Student: The target is a ribonuclease P protein component from Spirochaetota: MRRRSTENTQSGIQEERQDRSFPKSLRVRKTKEIDLIFEKGARFSCKGMRMHVLLKEGQESRVAFIAGRAFSGAVTRNRAKRLAREAWRHIRNSVKPGFDIVFVLYPGLETFVDCYSAMQYLLRKADLLL
The starting design is an 81-residue minibinder: MISIGEEDGFYEVRVIVNGDLVEMTYGDTPLEAAQIYLEGVEVHIAELEKQEQSKEVKKELKEYKNYKKQVKALIKELEAQ

Structure prediction before any mutation:
């Protein structure tokens, strides 16, 4: 039995601008803010992910993603950060307001579900979910 | 195959395919670990359904729908205990 031949339709997917600026940033970006979270924040860990959480003045929780030193290169670091950002996008509306959060990523979370599940577990452990 | 293991007061939901560990989720109880895994799978399925349905996307979608069925059966079993 033979299948029909080639499809001549090209994907029309355009690159979309990601990381567009919001009027109010939901990312912790300044080095001194991140250092404070590491110094003063509560720490929670599981395989492949560590979370530091600091209660702050403000209405919306903010996040940063940092790849730990164990990654073999930029490609694996960037993939880990991308998976973590995607997981956060799905969870963030369930997170209590008023926190600055840093996720430190390590190798071992290979799929979206690995990363989502780790993040969900840590947030539940820290009592940060609504 | 989805199974549950225990290590030092943590429970692990393990997804094993052809002898390889594919995915794993932790929880403080077996039910929590399974519920967290189900949530992650449901989110991933929904995202795959929004994508162009290439052969690769359809294959992955079929795999995760199978995992969803298995973990739902596991949850039902755990709730009966």
């Amino acid at each position: 039995m033979r299948r029909r031949s080639t499809e001549n339709t090209q994907s029309g997917i355009q690159e979309e601008r990601q990381d567009r600026s919001f009027p109010k940033s939901l990312r912790v970006r300044k080095t001194k803010e991140i250092d404070l979270i590491f110094e003063k924040g509560a720490r929670f860990s599981c395989k492949g992910m560590r979370m530091h959480v600091l209660l702050k003045e403000g209405q919306e929780s903010r996040v940063a993603f940092i790849a730990g030193r164990a990654f073999s290169g930029a490609v694996t670091r960037n993939r880990a950060k991308r998976l973590a950002r995607e997981a956060w996008r799905h969870i963030r509306n369930s997170v209590k307001p008023g926190f600055d959060i840093v996720f430190v990523l390590y190798p071992g979370l290979e799929t979206f579900v690995d990363c989502y599940s780790a993040m969900q577990y840590l947030l539940r452990k820290a009592d940060l979910l609504l | 195959m989805i199974s549950i293991g225990e290590e030092d007061g943590f429970y692990e939901v393990r997804v094993i395919v052809n002898g390889d560990l594919v995915e794993m989720t932790y929880g403080d109880t077996p039910l929590e670990a399974a519920q967290i895994y189900l949530e992650g799978v449901e989110v991933h399925i929904a995202e795959l359904e929004k994508q162009e349905q290439s052969k690769e996307v359809k294959k992955e979608l079929k795999e995760y729908k199978n995992y969803k069925k298995q973990v739902k059966a596991l949850i039902k079993e755990l709730e009966a205990q």
What is the site like?

Tutor: It is mostly helical. The target presents Arg89 and His90, then a stretch from Thr111 to Lys125 that mixes greasy, polar and charged side chains, with Cys46 and Lys47 nearby. Every structure and outcome here is computed, not measured. The starting design has no reliably predicted pose.

Student: Round one is Y37H, in the binder's first helix. Is this variant predicted to be a stronger binder?

Tutor: No, a weaker one. Histidine offers a smaller, more polar ring, but neither version docks reliably, so contacts cannot explain the loss.

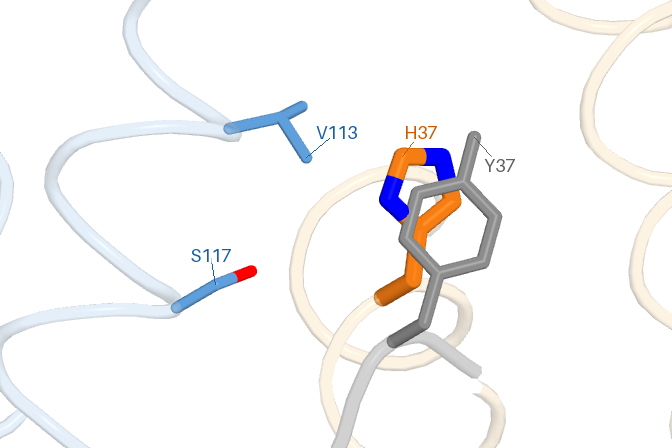
Y37H near target Val113 and Ser117, with the old side chain gray, the new one orange and target residues blue. Each close-up shows one of several predicted models, with close polar atoms joined by dashes; the text follows the consensus of the predictions, so the two can differ.

Student: Will D28N, G40S and E47Q together let the binder engage the target more strongly?

Tutor: No, less strongly, by prediction. They remove negative charges from a binder loop and the first helix, and add a small polar side chain at 40. The pose stays uncertain, and no replacement can be singled out.

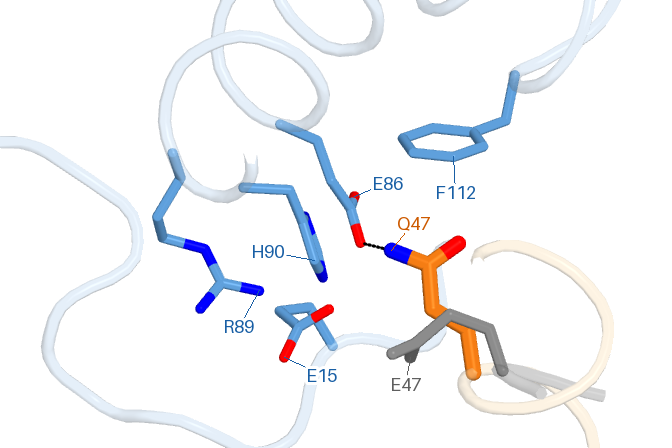
E47Q with target Glu86, Arg89, His90 and Phe112.

Student: Briefly, how do D28S, Y37F and E39D change binding?

Tutor: They erode predicted binding. The binder loses a loop charge and a helix hydroxyl, and an acidic side chain shortens. Again there is no dependable pose to interpret.

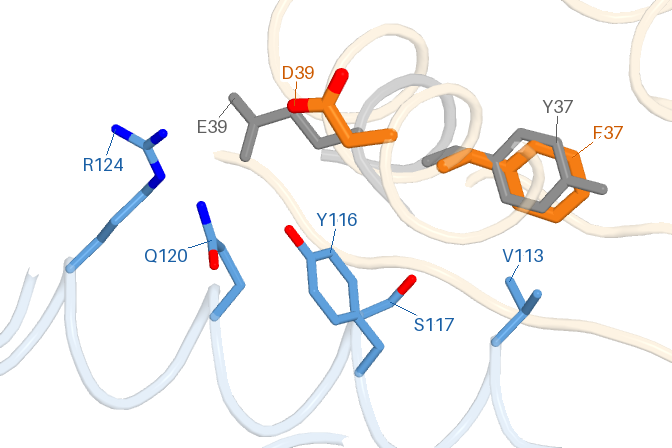
E39D and Y37F with target Val113, Tyr116 and Gln120.

Student: What would you expect D28E with I36A to do to binding strength?

Tutor: Probably weaken it. The loop acid lengthens and the first helix loses hydrophobic bulk, but docking remains unresolved, leaving the cause open. We still hold the starting design.

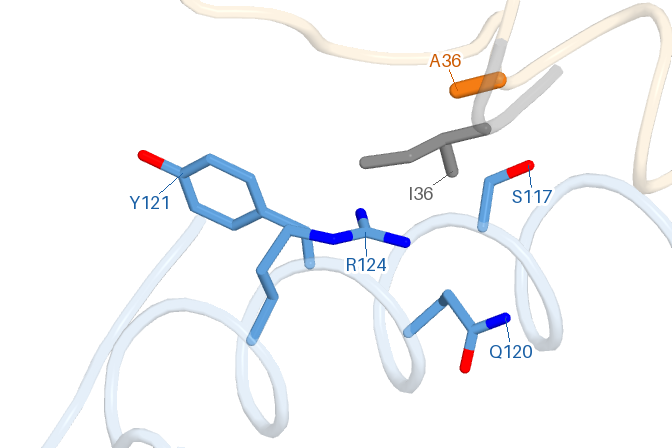
I36A with target Ser117, Gln120, Tyr121 and Arg124.

Student: I need a binder at least as good as the best design so far. Does S3T with G40A clear that bar?

Tutor: Yes, it is predicted to surpass it, and both replacements carry forward. A clear pose emerges, with binder Ala40 resting against target Val113 and Tyr116. Thr3, in the binder's first strand, makes no lasting contact. Alanine plausibly steadies the helix and fills a small hydrophobic space, though the pair shares the credit.

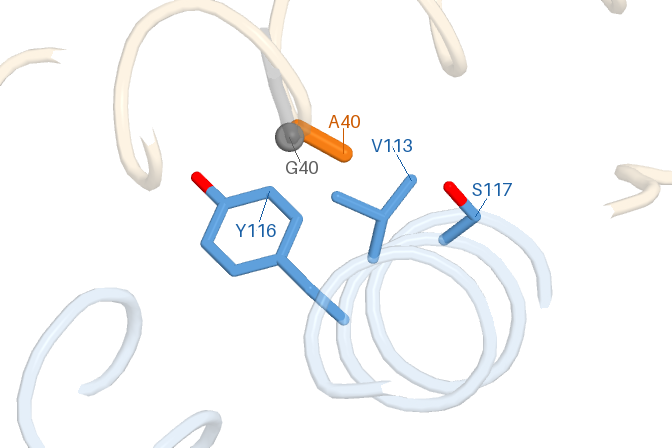
G40A with target Val113, Tyr116 and Ser117.

Student: Is T25S with A40Y predicted to improve on the best design so far?

Tutor: No, it is a large step backward, and the pose dissolves. Binder Thr25, in the third strand, was touching and hydrogen bonding to target Ser117. Serine keeps the hydroxyl but drops a methyl, while tyrosine may be too large for Ala40's space. Either could contribute.

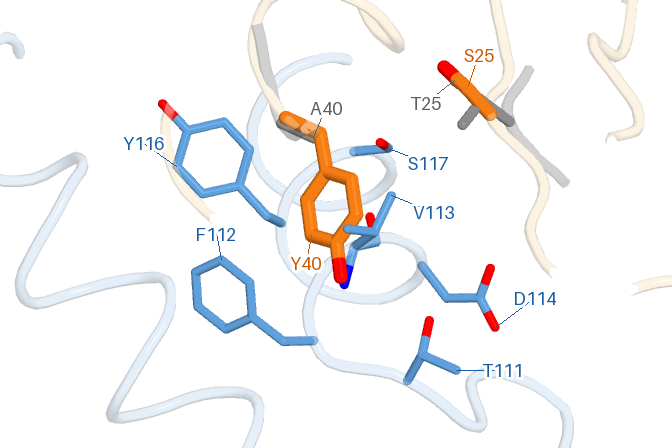
A40Y and T25S, with the designs superposed, near target Val113, Tyr116 and Ser117.

Student: Is the N66E variant a stronger binder?

Tutor: No, it is predicted to bind about as well. Neither side chain at this spot in the binder's second helix keeps contact with the target, which may be why the added charge matters little. Asn66 stays.

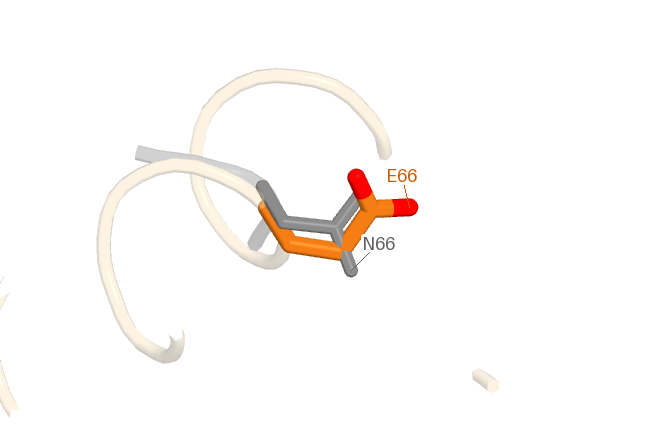
N66E, with no target residue close enough to draw.

Student: Will I36W let the binder engage more strongly?

Tutor: No, far less strongly in the prediction. Binder Ile36 nestles among target Ser117, Gln120, Tyr121 and Arg124, and with tryptophan no reliable pose remains. The broad ring presumably cannot fit there.

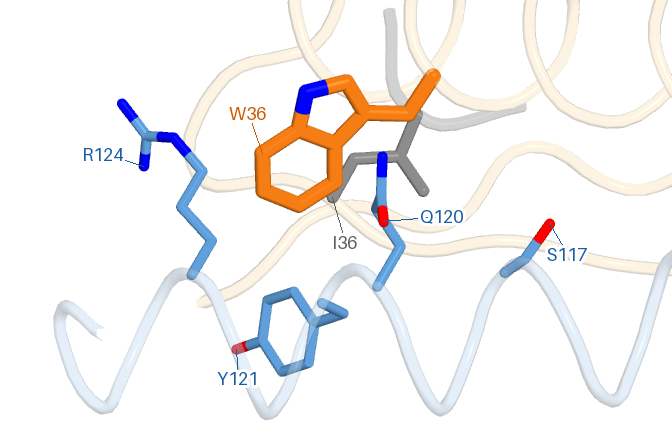
I36W with target Ser117, Gln120, Tyr121 and Arg124.

Student: How does I36E with E39V change binding?

Tutor: It sharply erodes predicted binding, and docking becomes uncertain. A charge enters Ile36's packed position, while valine cannot make the hydrogen bonds from binder Glu39 to target Tyr116 and Gln120. Both look costly, but their effects are not separated.

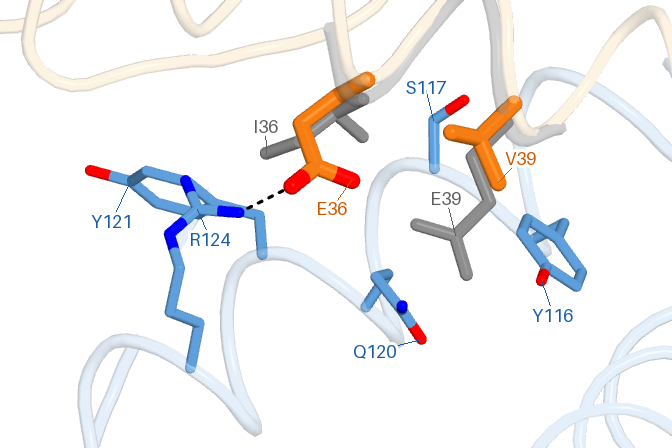
I36E and E39V with target Tyr116, Gln120, Tyr121 and Arg124.

Student: What would you expect from A40F with E47T?

Tutor: Probably much weaker binding, with no settled pose. Phenylalanine may crowd target Val113 and Tyr116. Binder Glu47 was lying against target His90 and hydrogen bonding to it, and threonine may be too short to do so.

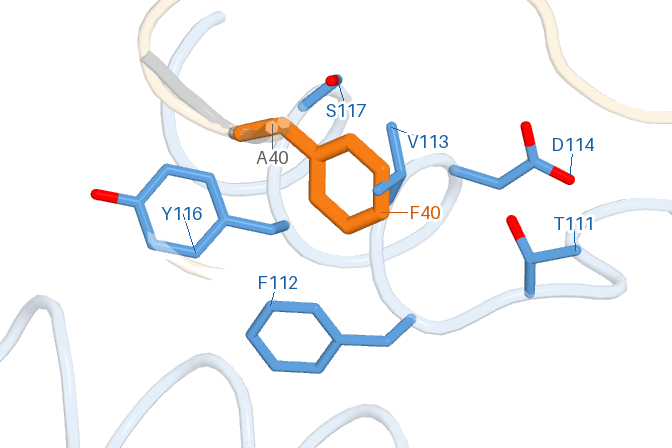
A40F, with the designs superposed, near target Val113 and Tyr116.

Student: Does the combination of E39K, A40T and E47N at least match the best design so far?

Tutor: No, it is predicted to fall far short, losing the pose. It reverses the charge facing target Tyr116 and Gln120, puts a branched polar group beside Val113, and shortens His90's partner. Any of these could be responsible.

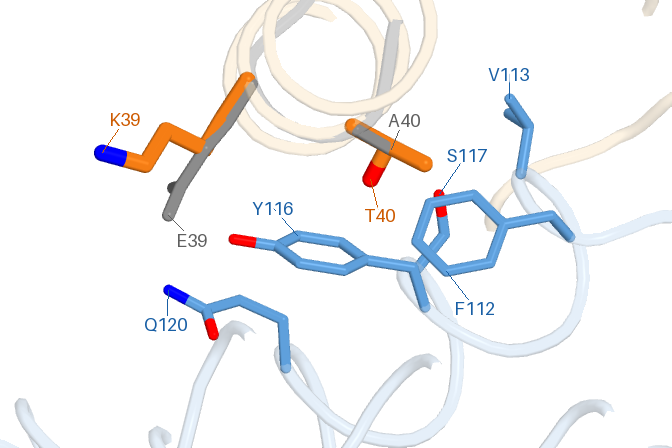
A40T and E39K, with the designs superposed, near target Val113, Tyr116 and Gln120.

Student: Is Y26Q, in the third strand, a predicted improvement?

Tutor: Yes, a large one, and it carries forward. Binder Tyr26 leaned on target Cys46 and Lys47. Gln26 touches Cys46 and Tyr121 and hydrogen bonds to the backbone of Lys47, while binder Glu12 gains a salt bridge to that lysine. A slim, flexible amide apparently suits this spot better than a ring.

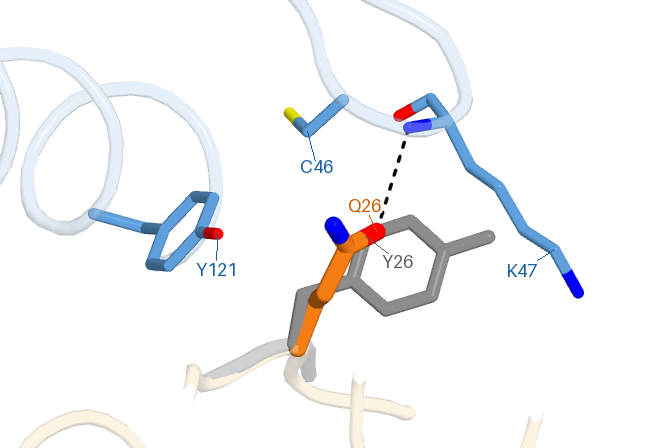
Y26Q, with the designs superposed, near target Cys46, Lys47 and Tyr121.

Student: Is the E12L variant a stronger binder?

Tutor: No, it is predicted to be weaker. Leucine in the binder's second strand cannot form the salt bridge to target Lys47 and makes no lasting contact. The pose shifts, with binder Gln26 leaving target Tyr121 to lie against Lys47. The charge pair may help position the binder.

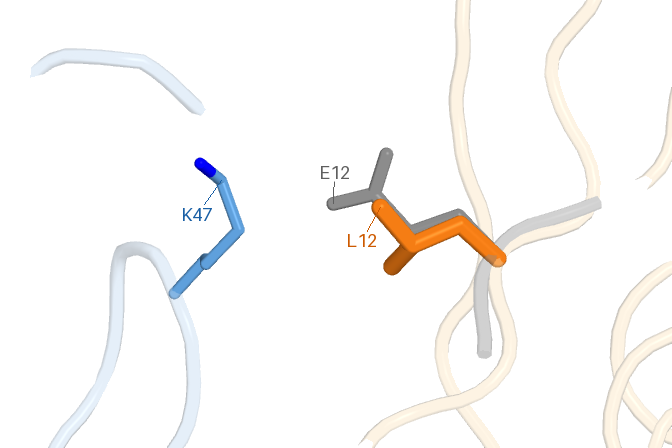
E12L with target Lys47.

Student: Will V43D let the binder engage more strongly?

Tutor: No, the modelled binding is far weaker, with no trustworthy pose. Binder Val43, on the first helix, sits against the rings of target His90, Phe112 and Tyr116. Burying an aspartate there would probably cost it favorable contact with water.

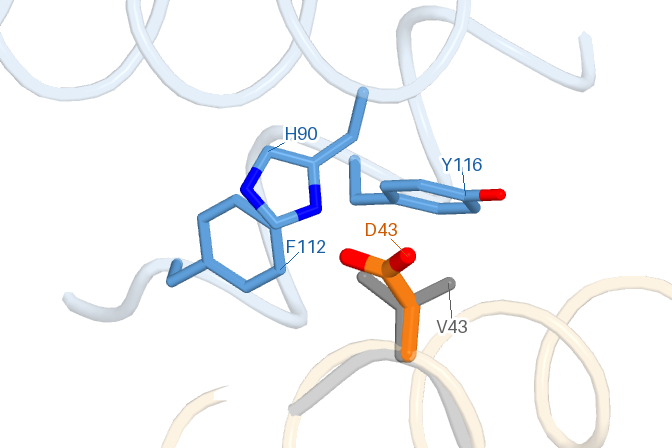
V43D with target His90, Phe112 and Tyr116.

Student: How does E23R change binding?

Tutor: It greatly erodes predicted binding. Binder Glu23, in the third strand, hydrogen bonds to target Thr111 and fits against Thr111, Val113 and Asp114. Arginine only grazes Asp114, and binder Met24 loses its backbone hydrogen bond to that residue. Fit seems to matter more here than pairing opposite charges.

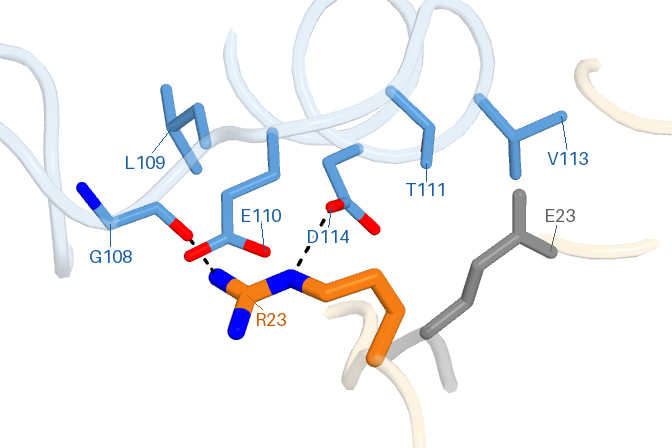
E23R with target Thr111, Val113 and Asp114.

Student: What would you expect D20N, V22A and E23I to do?

Tutor: Probably weaken binding greatly, and the pose is lost. In the binder's third strand, Asp20 had no stable contact, Val22 touched target Arg4, and Glu23 made a hydrogen bond to target Thr111 that isoleucine cannot. That loss is a suspect, though it is not isolated here.

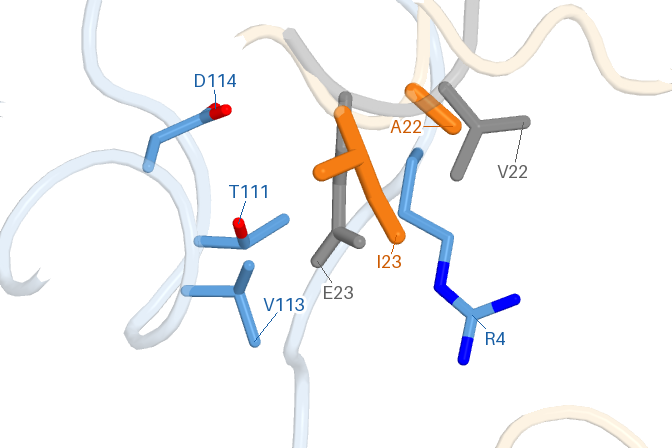
E23I and V22A, with the designs superposed, near target Arg4, Thr111, Val113 and Asp114.

Student: Does E23Y clear the bar of the best design so far?

Tutor: No, it is predicted to fall far short. Tyrosine merely brushes target Asp114, giving up glutamate's other contacts. Binder Thr25 loses its hydrogen bond to target Ser117, and binder Gln26 trades target Tyr121 for Lys47. Glutamate's shape and bond to Thr111 may help seat the whole strand.

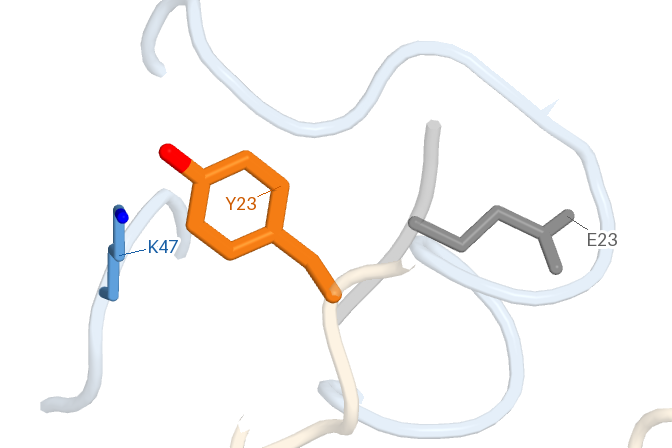
E23Y, with the designs superposed and target Lys47 drawn.

Student: Are F10A, M24I and V71I together a predicted improvement?

Tutor: Yes, an improvement, and they are kept. Like methionine, binder Ile24 rests on target Lys47 and bonds through its backbone to Asp114, but it adds a backbone hydrogen bond to Ser117. Binder Ala10, in the second strand, skims target Tyr121, where Phe10 had no stable contact. Position 71, in the second helix, stays uninvolved, and binder Gln26 exchanges packing on target Cys46 for Lys47. Isoleucine's preference for strands may help, but the credit is shared.

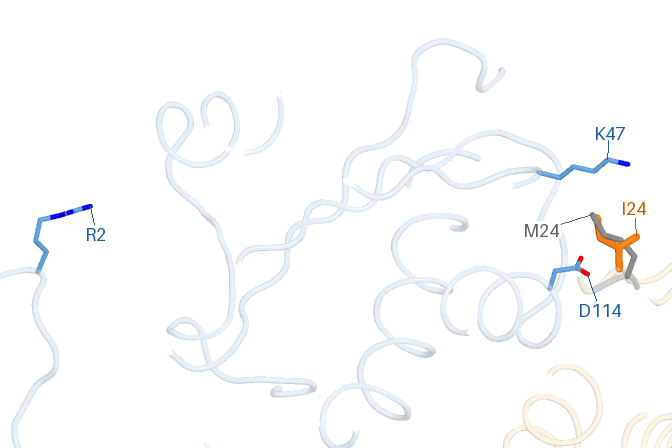
M24I with target Arg2, Lys47 and Asp114.

Student: Which design is best overall?

Tutor: The one carrying S3T, F10A, M24I, Y26Q, G40A and V71I. It has a confidently modelled interface and far better predicted binding than the start: MITIGEEDGAYEVRVIVNGDLVEITQGDTPLEAAQIYLEAVEVHIAELEKQEQSKEVKKELKEYKNYKKQIKALIKELEAQ

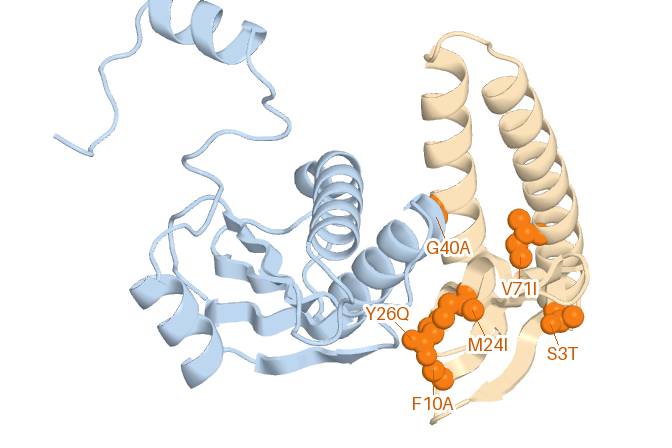
The final complex, target pale blue and binder pale orange, with side chains that differ from the start as orange spheres.

Student: So what does this target want from a binder?

Tutor: The predictions favor a helix and a strand working together. On the binder's helix, they favor compact hydrophobic side chains: Ile36 against target Tyr121 and its neighbors, Ala40 against Val113 and Tyr116, and Val43 among His90, Phe112 and Tyr116.

On the strand, they favor well-placed hydrogen bonds: binder Glu23 to target Thr111, the backbone of position 24 to Asp114 and Ser117, Thr25 to Ser117, and Gln26 to the backbone of Lys47.

Around these, binder acids meet the target's bases: Glu7 and Glu12 with Lys47, Asp28 with Lys125, Glu32 with Arg124, and Glu47 with Arg89. Binder Glu39 hydrogen bonds to target Tyr116 and Gln120. Of these acids, only Glu12 is tested alone.

The predictions argue against tryptophan at binder position 36, aspartate at 43, a return to tyrosine at 26, and giving up glutamate at 12 or 23. Large rings at 40 also look unfavorable, though that evidence comes only from combined replacements.